Varying a nanobody against a YhcH/YjgK/YiaL family protein

A glutamate projects from a strand of the target, a YhcH/YjgK/YiaL family protein from Lachnospiraceae, and meets a tryptophan of the starting nanobody. All structures and effects on binding described here are computed, and none comes from an experiment.

Target sequence: MIADSIKHITLYRGMQPYLDTAIDFLLKTDLSTLPDGKTVIDGDHVFVNVMEADLREAEGATFEYHKKYADLQINITGGEYWECTLSGETAEEYSEERDCGLMTGTPTCTGTLGNGRFTVFFPMEYHKPSCINGDCTHVRKAVIKIEVS

Starting nanobody: QLQLVESGGGLVQAGGSLRLSCTASGRTANMGWFRQGPGKEREFVASISWTGTTTYYADSVKGRFTISRDNAKNTLYLQMNSLKSEDTAVYYCAKAAYASSWELLQHPAFYDVWGKGTRVTVSS

The predicted pose of the binder on its target:
Amino acid sequence: MIADSIKHITLYRGMQPYLDTAIDFLLKTDLSTLPDGKTVIDGDHVFVNVMEADLREAEGATFEYHKKYADLQINITGGEYWECTLSGETAEEYSEERDCGLMTGTPTCTGTLGNGRFTVFFPMEYHKPSCINGDCTHVRKAVIKIEVS
Amino acid sequence: QLQLVESGGGLVQAGGSLRLSCTASGRTANMGWFRQGPGKEREFVASISWTGTTTYYADSVKGRFTISRDNAKNTLYLQMNSLKSEDTAVYYCAKAAYASSWELLQHPAFYDVWGKGTRVTVSS
Repeated sequence: MIADSIKHITLYRGMQPYLDTAIDFLLKTDLSTLPDGKTVIDGDHVFVNVMEADLREAEGATFEYHKKYADLQINITGGEYWECTLSGETAEEYSEERDCGLMTGTPTCTGTLGNGRFTVFFPMEYHKPSCINGDCTHVRKAVIKIEVS
Repeated sequence: QLQLVESGGGLVQAGGSLRLSCTASGRTANMGWFRQGPGKEREFVASISWTGTTTYYADSVKGRFTISRDNAKNTLYLQMNSLKSEDTAVYYCAKAAYASSWELLQHPAFYDVWGKGTRVTVSS
């Protein structure tokens, strides 16, 4: 798991080839100009989903995880609270079609987005993004899906 | 506590049209329509982004159904044209929770508020 400012993002070059592609995209692109929906960056290897989200209460919400893609998450507007854990109990079995499973558990790492902060959640890292952060209850966000084989 | 109320269901002949409405008691997010036919699991019909600019449809309804929303009225719509007997179901509107991709909004586990449903019966 990575949690940092976009000002430091070049520190993470050389970890994964498609992560480098996502870093280069972020350095070239004003995310506020992207349309809602999917934008292809590199075929099925790297793409970005832009969406608006109403934030949820962290208490009682489930963690999600993926096996094919890492998530790079950044808020375009607003600043959400997020949680991460590496262990828990299955809430929904992993679906290969959706590259997603759901877990319950206790967070071991937490933080906030906004102001150029980003996270990368690698495969099998259980993450609970898009939670209410004080008076912030709504965000516009980008999720870059980064293939990790 | 957000509440969702569907309306506009009824009996219609095959080839006919219906328009479903879903009124929310407050501000919403990304929204979806689901349906449950007799003896079947609840299935995805359509979803729409908060802004109304991005929509997705199940293959079985693509070209026949149109999802739309009016955020000023807190209302979600489903225009159903060229109805078939296999469209017979209880139709539910739902408010999305968070999901990391638009594909996940096709799965009911990513919806956290549900209406009680409105029944659509298509006679042959």

Numbering runs sequentially along each chain, without an antibody scheme. That glutamate is target E52, and its partner is binder W50 in CDR2, the second of the three binding loops. In CDR3, binder Y98 lies among target R56, E64, P129, S130 and K141, while binder W102 covers target G37, N49 and M51. Each candidate is made from the best design so far, called the reference, and compared with it.

1. Changing N to Q at position 30, in CDR1, gives a predicted gain. N30 only grazes target E52, whereas Q30 hydrogen-bonds to its backbone, plausibly because the longer side chain reaches farther. The backbone of binder A29 gains a hydrogen bond to target D54, while binder S100 loses one to target H66. Q30 is carried forward.

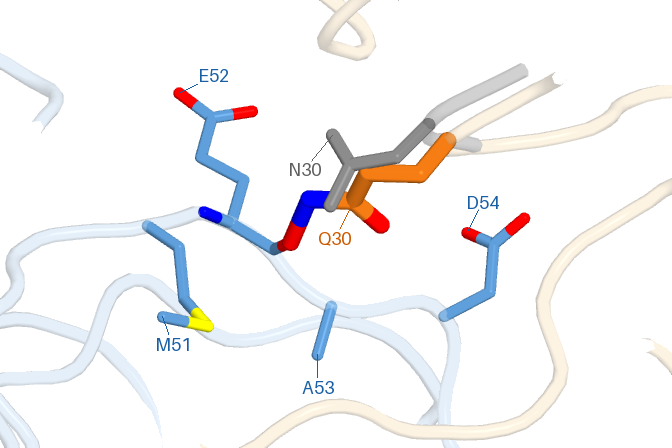
N to Q at position 30, with the old side chain gray, the new one orange and target M51, E52, A53 and D54 blue. Here and below, any dashes link polar atoms that lie close in one sampled model; the discussion ignores those that don't recur across predictions.

2. With S to I at position 101, in CDR3, predicted affinity falls sharply. S101 sits just within reach of target N49 and M51, and the candidate cannot be placed reliably. A branched, nonpolar side chain may crowd this spot, although such faint contacts leave the cause open. S101 stays.

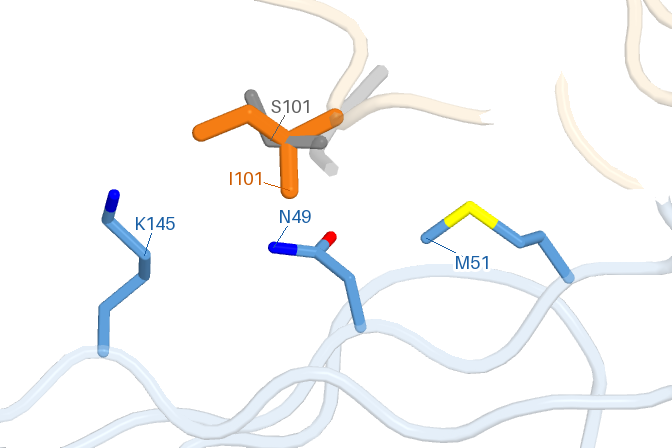
S to I at position 101, beside target N49, M51 and K145.

3. This candidate combines A to G at position 99, Q to L at 106 and H to F at 107, all in CDR3, and is far inferior by the score. In the reference, A99 brushes target M51, binder Q106 has no lasting contact, and binder H107 rests against target E92 and R98, hydrogen-bonding to the glutamate. Phenylalanine cannot make that bond, but no dependable complex emerges to show which mutation matters. None is kept.

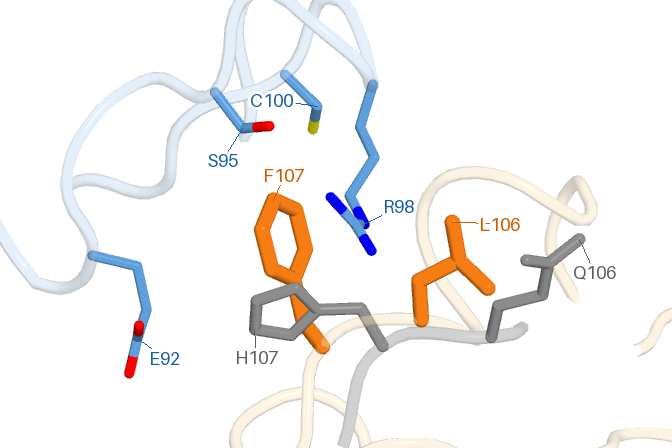
H to F at position 107 and Q to L at 106, near target E92, R98 and C100.

4. The modelled interface deteriorates badly with S to Y at position 100 and L to Y at 104. Binder S100 hydrogen-bonds to target E64, and binder L104 leans on target R98 and C100. The larger rings may not fit these CDR3 sites, though their placement is uncertain. The reference stands.

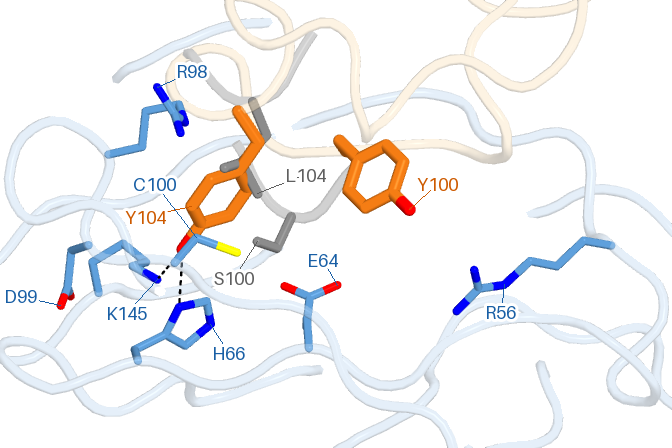
S to Y at position 100 and L to Y at 104, with target E64, H66, R98 and C100.

5. Pairing T to Y at position 51, in CDR2, with A to G at 97, in CDR3, brings a large predicted gain. T51 hardly reaches target D36, but Y51 lies against target D36 and E52 and hydrogen-bonds to the latter. Position 97 trades packing against target R56 for a backbone-to-backbone hydrogen bond with target D54, perhaps because glycine lets the chains approach. Binder W102 also gains packing and a hydrogen bond with target N49. Both mutations are kept, and their contributions cannot be separated.

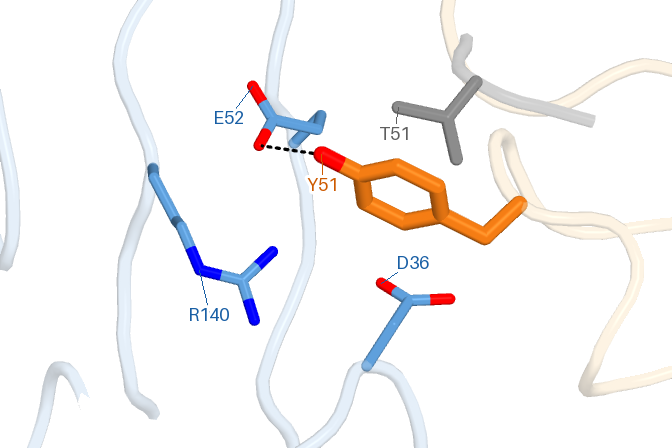
T to Y at position 51, with target D36, E52 and R140.

6. Predicted affinity rises on changing T to Q at position 54, in CDR2. Threonine skims target G37 here, while glutamine settles against it. Glycine leaves its backbone accessible, so the added reach may help in this version of the loop. The candidate becomes the reference.

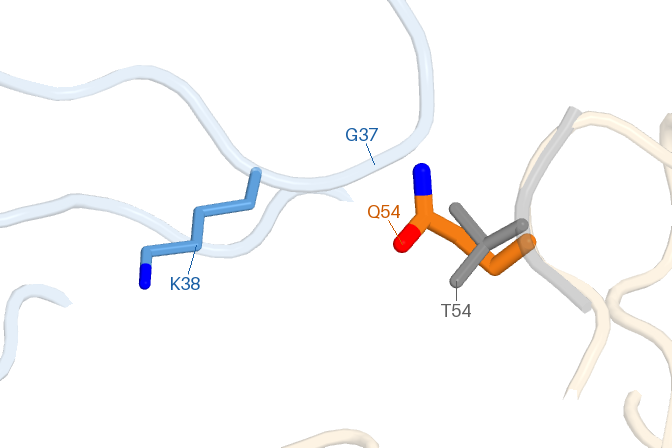
T to Q at position 54, beside target G37 and K38.

7. A candidate with R to Y at position 27, W to Q at 102 and H to K at 107 underperforms heavily in silico. Binder R27, in CDR1, forms a salt bridge with target E52 and a hydrogen bond with target H138. Binder W102 spans target G37, N49 and M51, and binder H107 meets target E92 and R98. No trustworthy arrangement results, possibly because a charge pair and a broad ring vanish together. All three mutations are dropped.

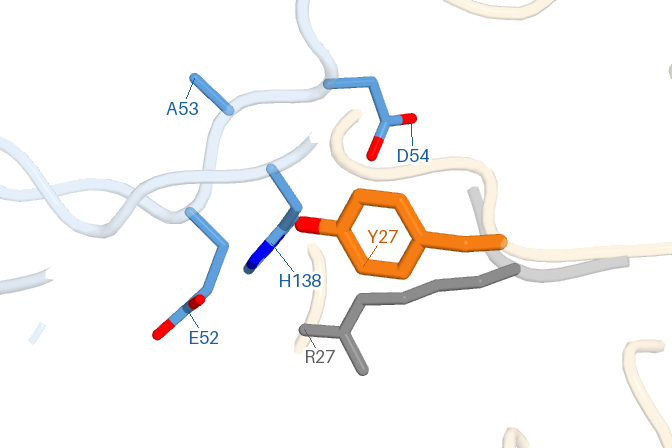
R to Y at position 27, overlaid on the reference pose, with target E52, D54 and H138.

8. Mutating A to L at position 109, in CDR3, produces a predicted loss. Leucine keeps alanine's contact with target E92 and adds target L102, but binder F110 loses its hold on that same residue. Binder L104 also leaves target C100, and binder S100 loses its bond to target E64. In this setting the extra bulk seems to displace its neighbours, and the reference is unchanged.

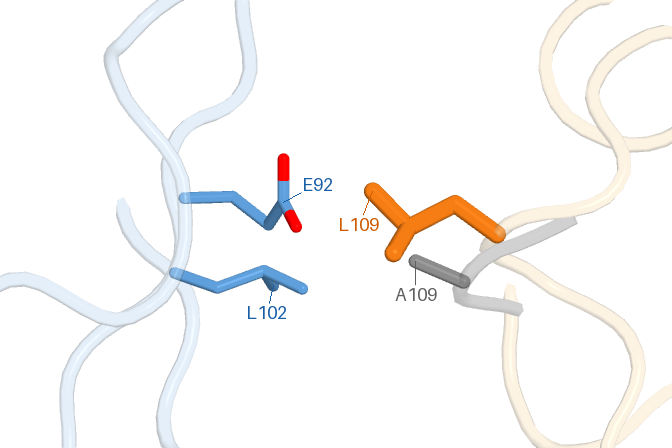
A to L at position 109, next to target E92 and L102.

9. Together, R to S at position 27, Y to Q at 98 and S to M at 100 cause a large predicted loss. The nanobody sits differently, and S27 has no stable contact to replace the salt bridge with target E52. Position 98 leaves target M51, Q73, P129, S130 and K141 for a hydrogen bond to target N49. Position 100 swaps bonds to target N49 and E64 for packing against target C100 and L102. These new contacts apparently fail to compensate, and the candidate is set aside.

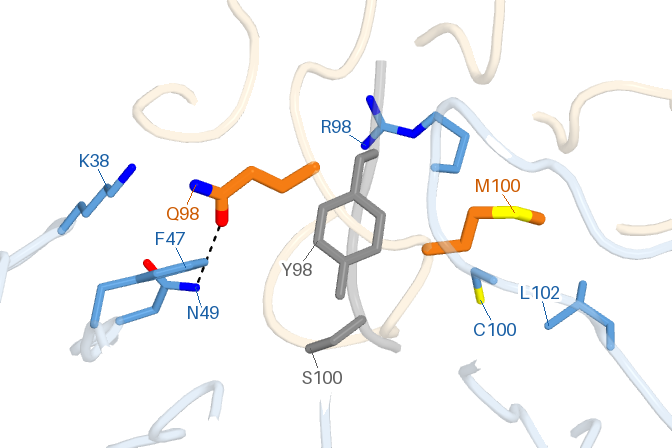
Y to Q at position 98 and S to M at 100, with the old binder overlaid on the new pose, near target N49, C100 and L102.

10. Predicted affinity falls steeply with Q to S at position 54, S to M at 100 and W to S at 102. The reference residues contact target G37, N49, M51 and E64, whereas the candidate finds no convincing position. Serines probably cover too little surface, and methionine lacks the hydroxyl that bonds to target E64. Nothing is carried forward.

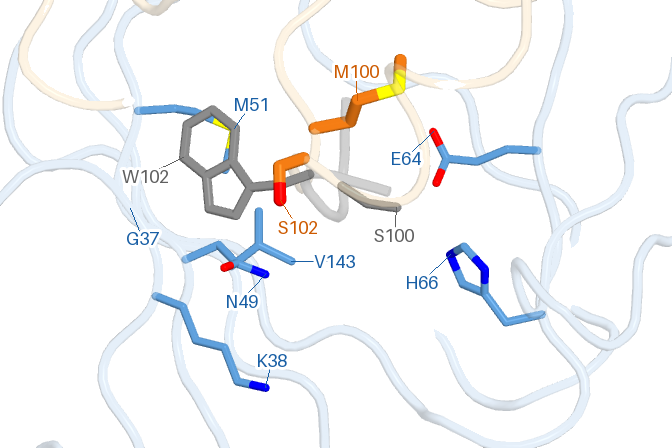
S to M at position 100 and W to S at 102, with target G37, N49, M51 and E64.

11. Combining Q to E at position 30 with G to L at 97 is much inferior by the score. Binder Q30 now only brushes target M51 and E52, while binder G97 pairs with the backbone of target D54. An added negative charge may be repelled here, and leucine may obstruct the pairing, but the modelled complex is too uncertain to tell. The reference holds.

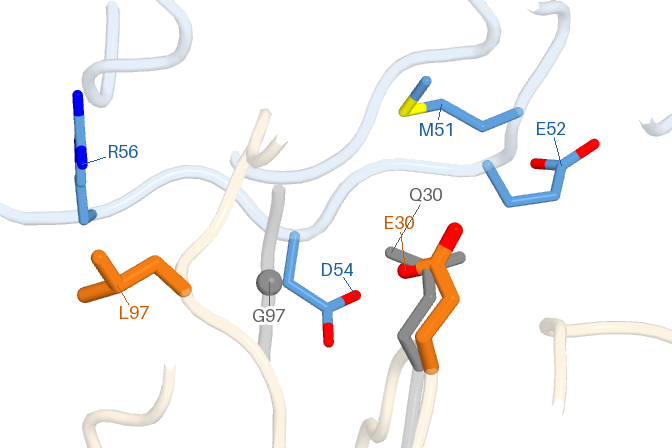
Q to E at position 30 and G to L at 97, overlaid on the reference pose, with target M51, E52, D54 and R56.

12. With S to G at position 49, Q to T at 54 and A to L at 109, the modelled interface improves. Position 49, in CDR2, grazes target D36 before and after. T54 keeps the packing against target G37 and hydrogen-bonds to the side chain and backbone of target D36, while binder L109 again reaches target L102. Binder R27 gains a salt bridge to target D54, and binder Y98 and W102 gain packing on target R56 and D36, respectively. Binder T53, S100 and L104 give up contacts with target D36, N49 and C100. Since T54 and L109 each fare worse in earlier single comparisons, context seems to matter, perhaps through a more flexible CDR2. All three enter the reference.

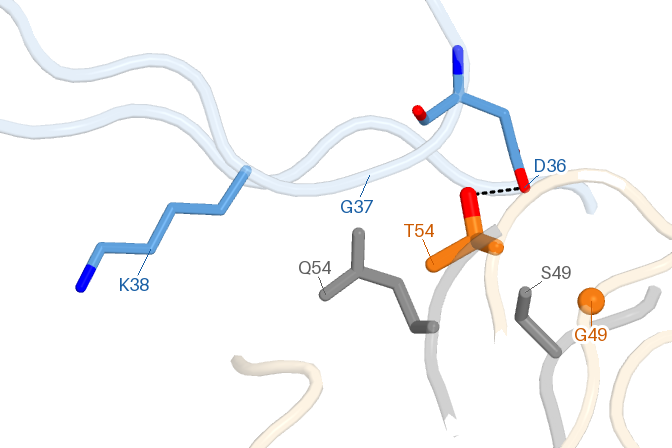
Q to T at position 54 and S to G at 49, beside target D36, G37 and K38.

13. The candidate carrying Y to N at position 51, Y to H at 98 and L to I at 109 underperforms in silico. N51 retains target D36 but loses target E52. Binder H98 hydrogen-bonds to target E64 and S130 instead of Q73, and binder I109 keeps leucine's partners. Binder R27, T54 and S100 lose contacts with target D54, G37 and K145, respectively. Shortening the tyrosines may be the cause, and the mutations are discarded.

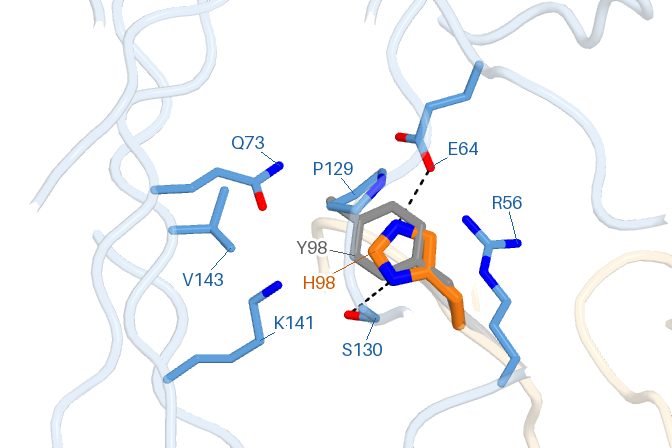
Y to H at position 98, among target R56, E64, Q73, P129 and S130.

14. A large predicted loss follows R to I at position 27, Y to P at 51 and F to G at 110. Binder R27 pairs with target E52 and D54, binder Y51 hydrogen-bonds to target E52, and binder F110 rests on target C100. The replacements lack the charge, hydroxyl and ring involved, which may be why no reliable complex appears. The reference remains.

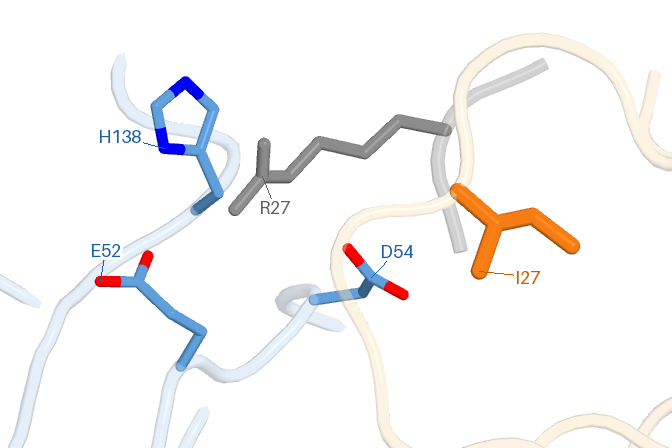
R to I at position 27, overlaid on the reference pose, with target E52, D54 and H138.

15. After K to N at position 95, Y to Q at 98 and H to D at 107, the modelled interface deteriorates severely. Binder K95, at the base of CDR3, forms a salt bridge with target D54, binder Y98 fills the site around target P129, and binder H107 hydrogen-bonds to target R98. The candidate's placement is unresolved, but losing a positive charge and aromatic packing is a plausible explanation. It is not adopted.

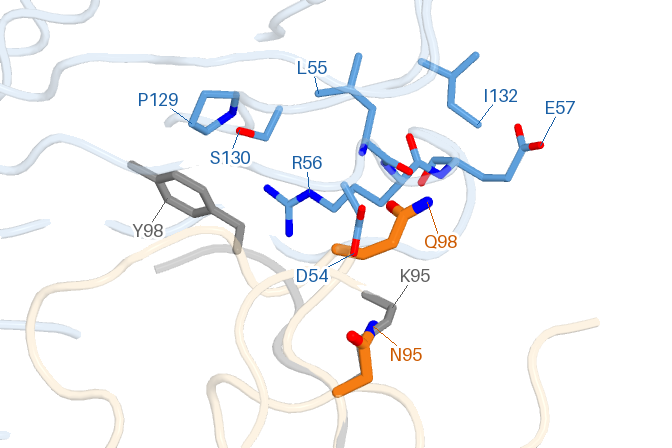
Y to Q at position 98 and K to N at 95, overlaid on the reference pose, with target D54, R56, P129 and S130.

Candidate 12 is the best overall, with a confidently modelled interface and a large predicted gain over the start. It differs from the start by carrying Q30, G49, Y51, G97 and L109.

Final sequence: QLQLVESGGGLVQAGGSLRLSCTASGRTAQMGWFRQGPGKEREFVASIGWYGTTTYYADSVKGRFTISRDNAKNTLYLQMNSLKSEDTAVYYCAKAGYASSWELLQHPLFYDVWGKGTRVTVSS

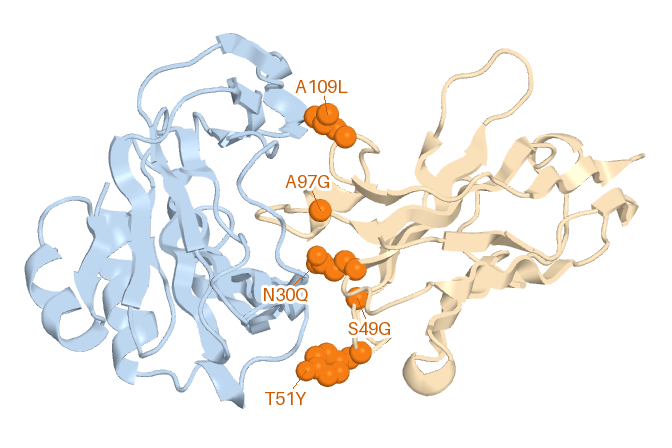
The final complex, with the target pale blue, the binder pale orange and side chains that differ from the start as orange spheres.

The predictions favor a binder that complements the target's acidic strand: positive side chains at binder positions 27 and 95 facing target E52 and D54, a neutral amide at binder 30, and glycine at binder 97 for backbone pairing. They also favor large aromatics that can hydrogen-bond, with binder Y51 across target D36 and E52, binder Y98 reaching target Q73, and binder W102 over target N49 and M51. Binder L104, H107 and F110 cover target R98 and C100, and small polar residues suit binder positions 100 and 101.

The predictions disfavor removing those charges or rings and adding bulk at binder 97, 100 or 101, though most of this evidence comes from grouped mutations. At binder 54 and 109, the favored side chain appears to depend on the accompanying mutations.